# A minibinder against Bacillus carbon monoxide dehydrogenase

The surface covered by the binder combined a helix rich in hydrophobic side chains with a neighbouring loop and strand, bordered by lysines and an arginine. It belonged to a Bacillus carbon monoxide dehydrogenase, of which this sequence may be a single domain.

Target: MAKGTNLMELQVPLDHTWNFISDINNWAPLITGYVAHKIIDDRHSTWRLHGDLGVVKRYINLNVKITEWQEHDKISFTIASPTNKLVGSGFFHAKAIDSSKTRITSELELKATGKGAFIFNGAMKPFVPKMTRRLTEAIANNLVGNYR

Starting binder, 80 residues: MTYKEILVEFARSYARHRGGLSEEEADGLARQFARAVKDGFSNSERFDRLIIVLSKNFGKSPNAIFDDVFEAADEFADRN

Modelled complex:
Amino acid sequence: MAKGTNLMELQVPLDHTWNFISDINNWAPLITGYVAHKIIDDRHSTWRLHGDLGVVKRYINLNVKITEWQEHDKISFTIASPTNKLVGSGFFHAKAIDSSKTRITSELELKATGKGAFIFNGAMKPFVPKMTRRLTEAIANNLVGNYR
Amino acid sequence: MTYKEILVEFARSYARHRGGLSEEEADGLARQFARAVKDGFSNSERFDRLIIVLSKNFGKSPNAIFDDVFEAADEFADRN
Repeated sequence: MAKGTNLMELQVPLDHTWNFISDINNWAPLITGYVAHKIIDDRHSTWRLHGDLGVVKRYINLNVKITEWQEHDKISFTIASPTNKLVGSGFFHAKAIDSSKTRITSELELKATGKGAFIFNGAMKPFVPKMTRRLTEAIANNLVGNYR
Repeated sequence: MTYKEILVEFARSYARHRGGLSEEEADGLARQFARAVKDGFSNSERFDRLIIVLSKNFGKSPNAIFDDVFEAADEFADRN
């Protein structure tokens, strides 16, 4: 199992931060390897990513389900590949520091399942934190740029 | 058994049973494999080098090697 957690403070009010992160369309293209996504309903989306592991390159399809939605506070979700060989969970948490500043905390956890998954789980350990940081930084950069 | 020891045993089994390599060749590959997996997938030169070596030795593309290793890991886990 591999887990990444990232925390960032932005000079952007909570409402603007939340409006950005609560609409998946705003940040989906910022995910490493993004190809496409489709909103199925208010809780479900499907995603296609291009995984670049160096000389190994693969398309990955994922089903995403929002499991918790606390307005102006937190969005939690789960992730699964169609065969459930890759599963995960995560959240975005936004909290006002003051009227002009917001703290974003994000977390992503991924796990390969199956008897032989131990190879993938070990190899994902440095990858997931890097992905989480890159996404959070990209969100922050877009938020700051858009708010001005 | 430690995670590293498991990786070494898996890699030795893989080289012998899927690759038909000698014991000496399998031992060398197993040590490289265990180091590469500990470094992880992301941008690791060591992981890429391992995949290229396997690709050359087994005559399979890098993607095919990746799939083969995953399948072999399932078989290894079933036996152990």

All structures and binding effects described here were computed, and none was measured. Each design was made from, and compared with, the current lead, initially the starting binder.

## The target helix and the charged border

The first design was Val37Leu + Ala77Asp. The binder's Val37, in a loop, grazed target Ile119, Gly122 and Ala123, while Ala77 in helix 4 rested against target Lys115. With both substitutions in place, the binder was predicted to bind far worse. No reliable pose emerged, and neither substitution could be singled out.

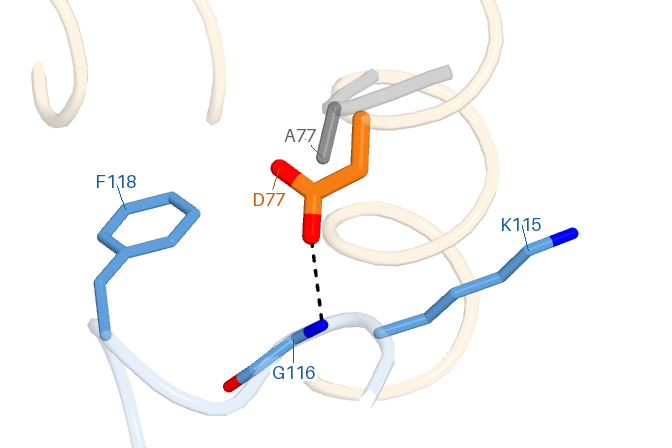
Ala77Asp beside target Lys115, Gly116 and Phe118, with the old side chain gray, the new one orange and target residues blue. In every panel, a dashed line is a polar contact in that particular model; the discussion ignores those that don't recur across predictions.

Phe10Leu replaced a ring in binder helix 1 that lay against target Ile119. When leucine was put there, predicted affinity fell steeply. The binder could not be placed with confidence, perhaps because leucine, although hydrophobic, filled less space than the ring.

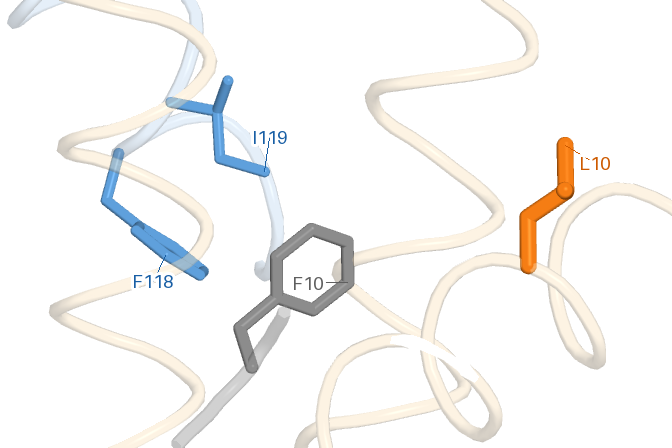
Phe10Leu, laid onto the earlier pose, near target Phe118 and Ile119.

Ser42Trp + Ala77Glu changed a binder loop serine with no lasting target contact, together with the alanine beside target Lys115. The pair rendered the modelled binder much less sticky, with no dependable pose. Both acids tried at position 77 had fared poorly despite the nearby positive charge, although neither was tested alone.

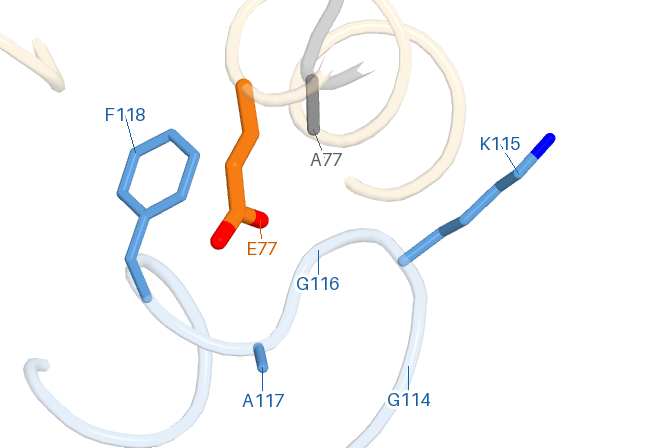
Ala77Glu beside the target stretch from Gly114 to Phe118.

Phe76Asn removed a ring from binder helix 4 that had no steady partner on the target. Predicted binding remained comparable, and the current lead was kept. Asn76 likewise found no partner, suggesting that the ring was dispensable in this pose. Elsewhere, binder Tyr3 moved from target Phe118 to Ile119, binder Leu7 left Phe118, and binder Ser44 reached target Phe127.

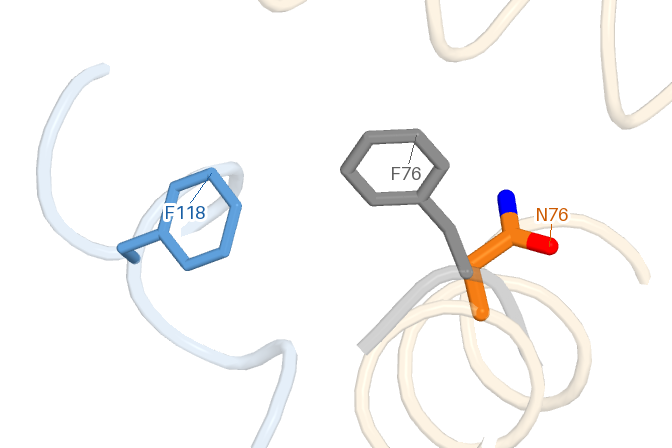
Phe76Asn near target Phe118.

Asp78Phe replaced a helix 4 acid that formed a salt bridge with target Lys115. With phenylalanine in place, the binder was expected to bind about as well, and the substitution was not retained. The ring leaned on Lys115 and binder Val37 met target Gly122, so nonpolar contact may have offset the lost charge pair.

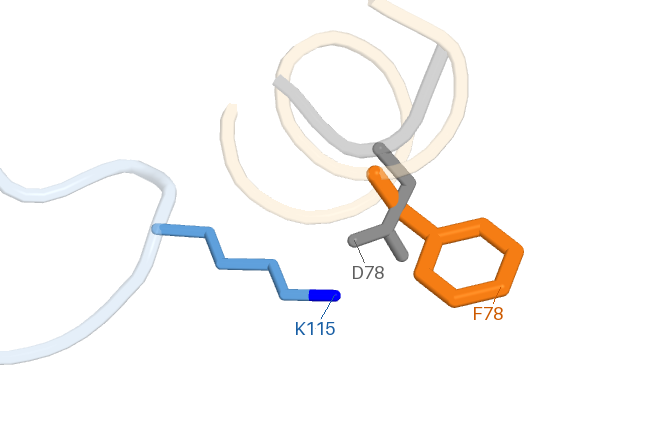
Asp78Phe beside target Lys115.

Phe10Tyr added a hydroxyl to the binder ring facing target Ile119. When it was introduced, computed affinity dropped sharply. No credible pose remained, possibly because the site could accommodate neither the extra length nor a buried polar group.

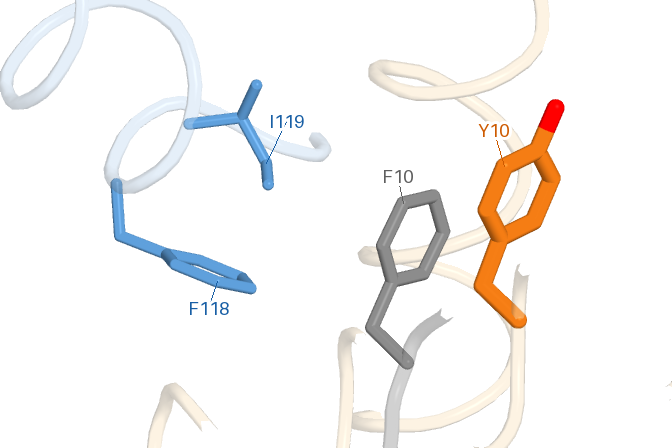
Phe10Tyr near target Phe118 and Ile119.

Asp74Leu exchanged a helix 4 residue that hydrogen-bonded to the backbone of target Gly116. It made the binder far less adhesive in the prediction and left its placement uncertain. A leucine side chain cannot accept a hydrogen bond, so an anchor just before the target helix was probably lost.

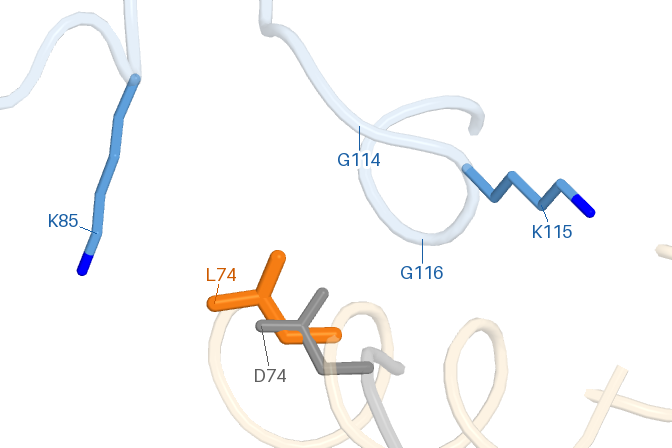
Asp74Leu among target Lys85, Gly114, Lys115 and Gly116.

Asp67Trp altered the helix 4 acid paired with Arg58 on the target strand. Modelled binding deteriorated severely, and no convincing complex formed. The missing salt bridge, the bulk of the indole, or both could have been responsible.

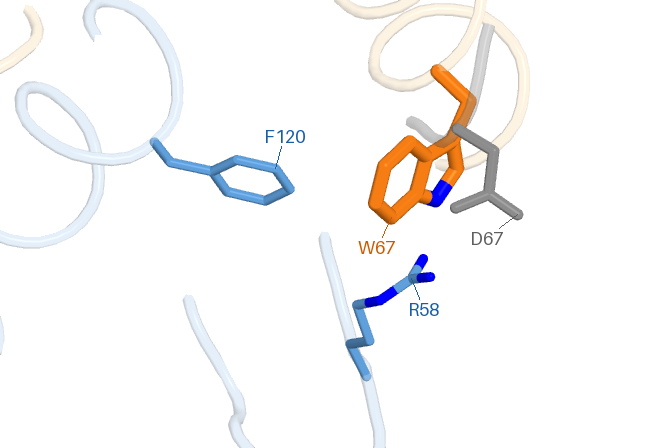
Asp67Trp near target Arg58 and Phe120.

Phe10Asn put a small amide where the binder's ring had covered target Ile119. With it in place, predicted binding was far weaker and the pose unresolved. Leucine, tyrosine and asparagine had all fallen short, suggesting a need for both the shape and the nonpolar character of phenylalanine.

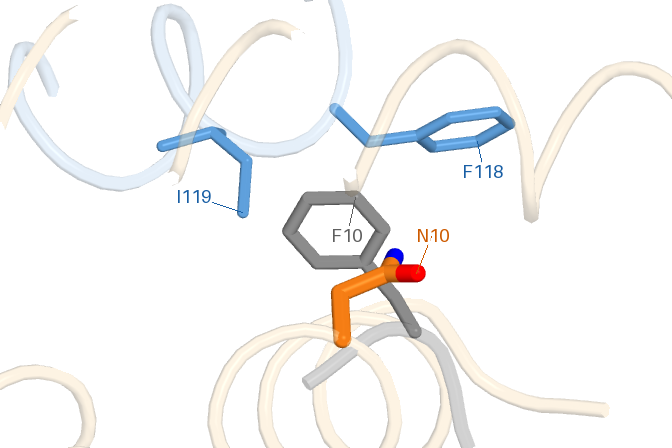
Phe10Asn near target Phe118 and Ile119.

Phe10Tyr + Val37Ile changed that same ring and the binder loop valine that skimmed the target helix. When both went in, expected affinity fell heavily, without a trustworthy pose. Tyrosine alone had been enough for such a loss, and isoleucine evidently did not rescue it.

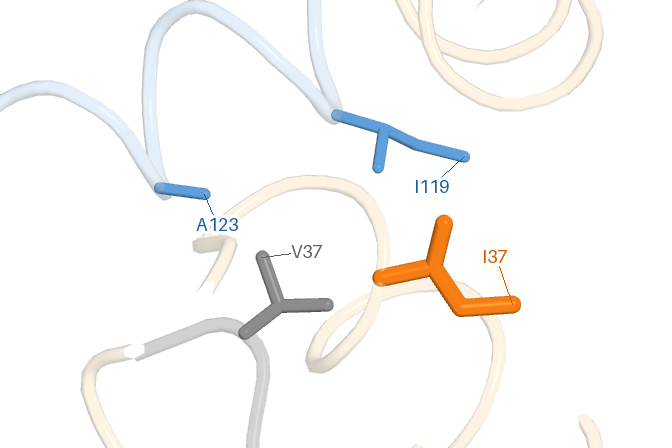
Val37Ile, laid onto the earlier pose, near target Ile119 and Ala123.

## Between the target strand and helix

Phe66Gln + Val69Leu changed two residues in binder helix 4. Phe66 had sat among target Leu53, Val56, Arg58 and Phe120, whereas Val69 only brushed target Ile119. Together the substitutions rendered the modelled binder much stickier, and this design became the current lead.

The pose shifted. Gln66 lay along target Arg58 and hydrogen-bonded to it and to the backbone of target Tyr59, while Leu69 reached target Phe120. Binder Tyr3 and Leu7 left target Phe118, and Tyr3 bonded to the backbones of target Ile119 and Ala123. An amide can donate and accept hydrogen bonds, which probably suited the strand, while the longer leucine may have replaced lost hydrophobic contact. Their separate contributions were not established.

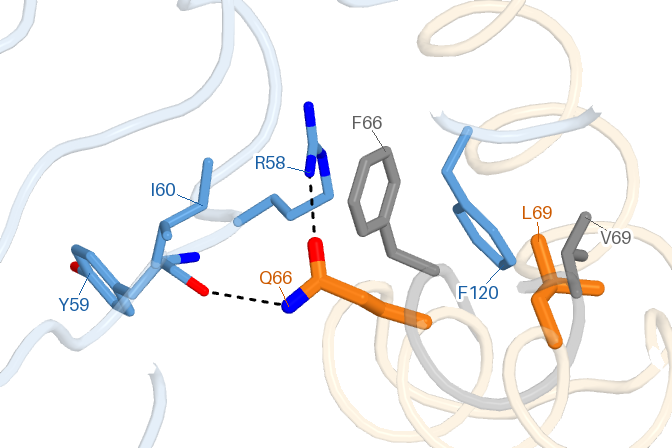
Phe66Gln + Val69Leu near target Arg58, Tyr59, Ile60 and Phe120, with the old binder laid onto the new pose.

Ser44Thr added a methyl group in binder helix 3, where serine had touched and hydrogen-bonded to target Asp52. Predicted binding improved, and the substitution joined the current lead. Thr44 bonded instead to the backbone of target Ala123, its branched side chain perhaps holding the hydroxyl toward the target helix.

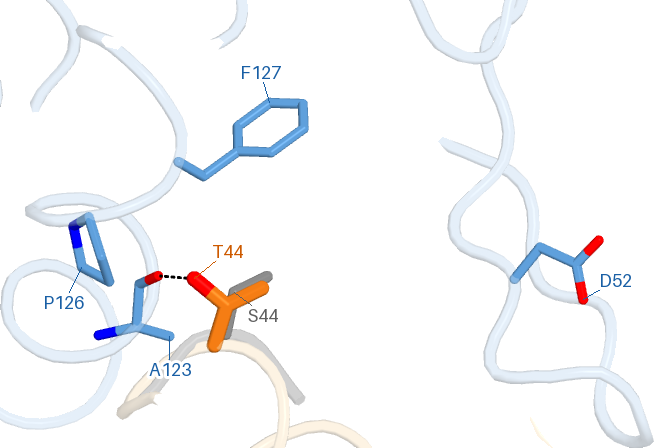
Ser44Thr among target Asp52, Ala123, Pro126 and Phe127.

Asp48Val + Phe70Tyr replaced a helix 3 acid, by then salt-bridged to target Arg58, and a helix 4 ring touching target Lys85 and Phe120. With both in place, the binder was predicted to bind much the same, and neither was carried forward. Val48 met target Leu53, and Tyr70 kept only Phe120. Binder Asn63 and Gln66 lost their bonds to target Tyr59, while binder Ile51 moved from target Arg58 to Val56 and binder Ile52 and Pro62 reached target Val55. Hydrophobic contact with the loop seemingly balanced the polar losses.

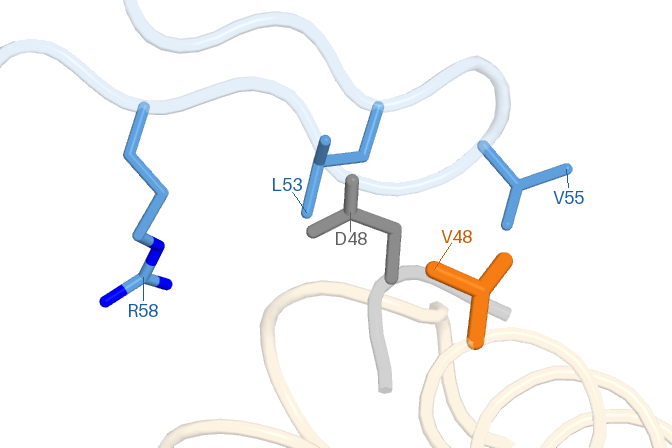
Asp48Val near target Leu53, Val55 and Arg58.

## Along binder helix 4

Pro62His + Gln66Phe changed the proline resting on target Val56 and the glutamine bonded to target Arg58 and Tyr59. When the pair was introduced, computed affinity fell, so the current lead stood. In a shifted pose, His62 touched target Val55, and Phe66 returned to target Leu53, Val56 and Phe120. Binder Asp48 gave up its salt bridge for target Gly54 and Val55. Weaker polar attachment to the strand was a plausible cause, although the histidine's share remained unknown.

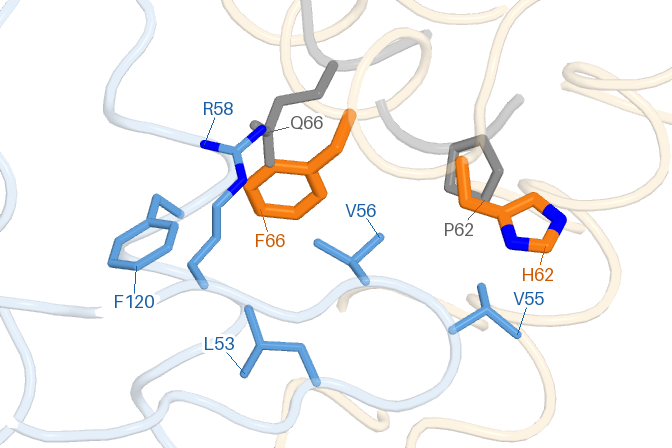
Pro62His + Gln66Phe near target Leu53, Val55, Val56, Arg58 and Phe120, with the old binder laid onto the new pose.

Phe70Tyr + Phe76Tyr added hydroxyls to two binder rings. Phe70 touched target Lys85 and Phe120, and Phe76, unlike in the starting binder, lay against target Phe118 and Ile119. The pair left the modelled binder far less sticky and without a reliable pose. Since Tyr70 had been tolerated alongside Val48, suspicion fell on Tyr76.

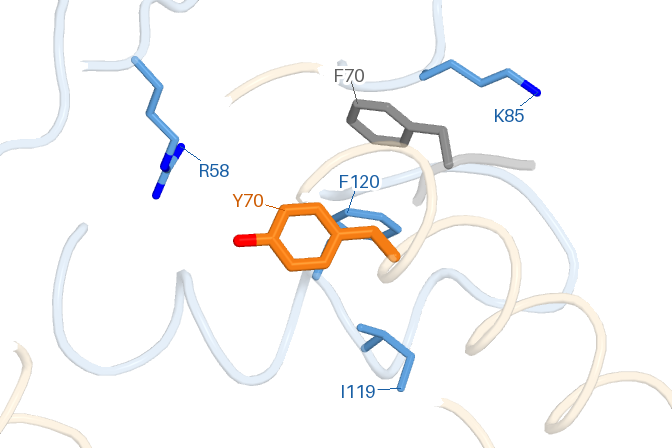
Phe70Tyr, laid onto the earlier pose, near target Arg58, Lys85, Ile119 and Phe120.

Gln66Phe + Phe76Tyr altered the amide bonded to the target strand and the ring on target Phe118 and Ile119. Expected binding deteriorated greatly, and the binder's position was uncertain. Lost hydrogen bonds and a hydroxyl against a nonpolar surface may both have contributed.

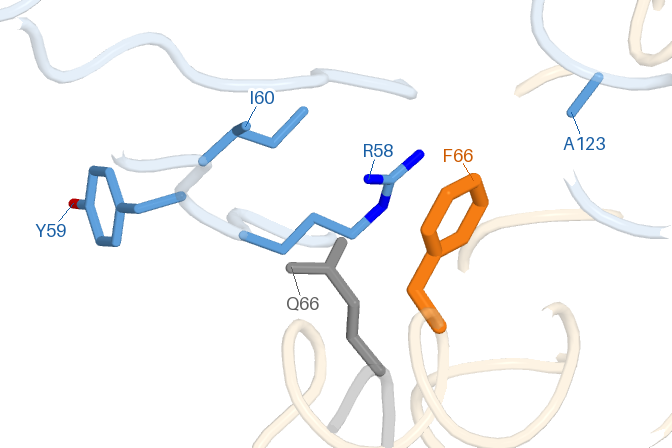
Gln66Phe, laid onto the earlier pose, near target Arg58, Tyr59, Ile60 and Ala123.

Pro62His + Phe76Tyr combined the same ring substitution with replacement of the proline on target Val56. With these in place, the binder was predicted to bind far worse, again without a settled pose. All three designs containing Tyr76 had fared very poorly, which implicated its hydroxyl without isolating it.

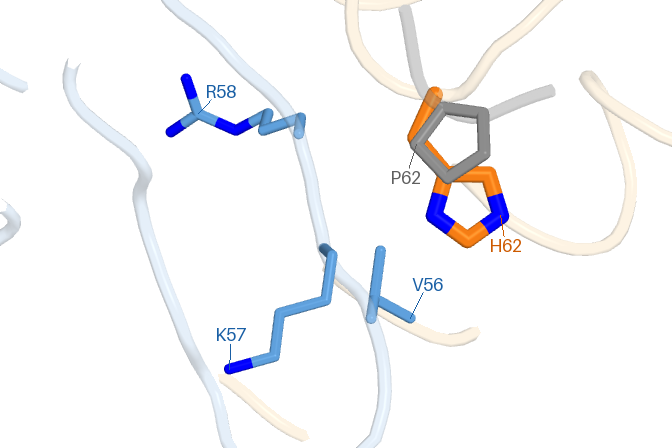
Pro62His, laid onto the earlier pose, near target Val56, Lys57 and Arg58.

## The whole interface

The best design carried Ser44Thr + Phe66Gln + Val69Leu. It was predicted to bind far better than the starting binder, through a confidently modelled interface.

Final binder: MTYKEILVEFARSYARHRGGLSEEEADGLARQFARAVKDGFSNTERFDRLIIVLSKNFGKSPNAIQDDLFEAADEFADRN

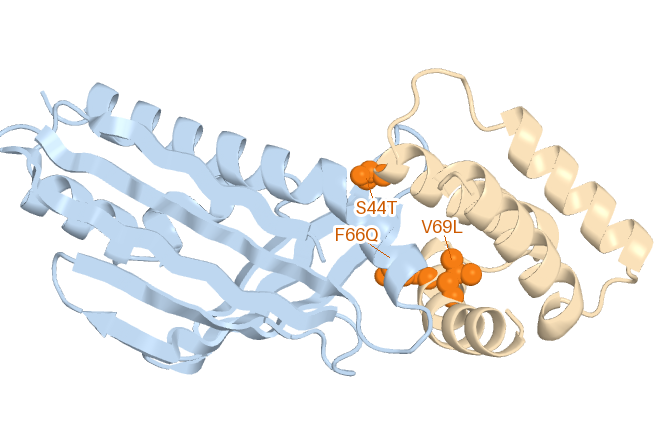
The final complex, with the target pale blue, the binder pale orange and side chains differing from the start as orange spheres.

The predictions favored a binder that covered target Phe118, Ile119 and Phe120 with closely fitting nonpolar side chains. Binder Phe10 was the clearest requirement, accompanied by Phe47, Leu69, Phe70, Ala73 and Phe76. Around that core they favored side chains able to hydrogen-bond to the target backbone: Asp74 at target Lys115 and Gly116, Thr44 at target Ala123, and Gln66, introduced together with Leu69, at target Tyr59.

They disfavored smaller or more polar residues at binder position 10, leucine at 74 and tryptophan at 67. Evidence from paired substitutions also argued against acids at 77 and tyrosine at 76. The salt bridges from binder Asp78 and Asp48 appeared exchangeable for nonpolar contact, but with no predicted gain.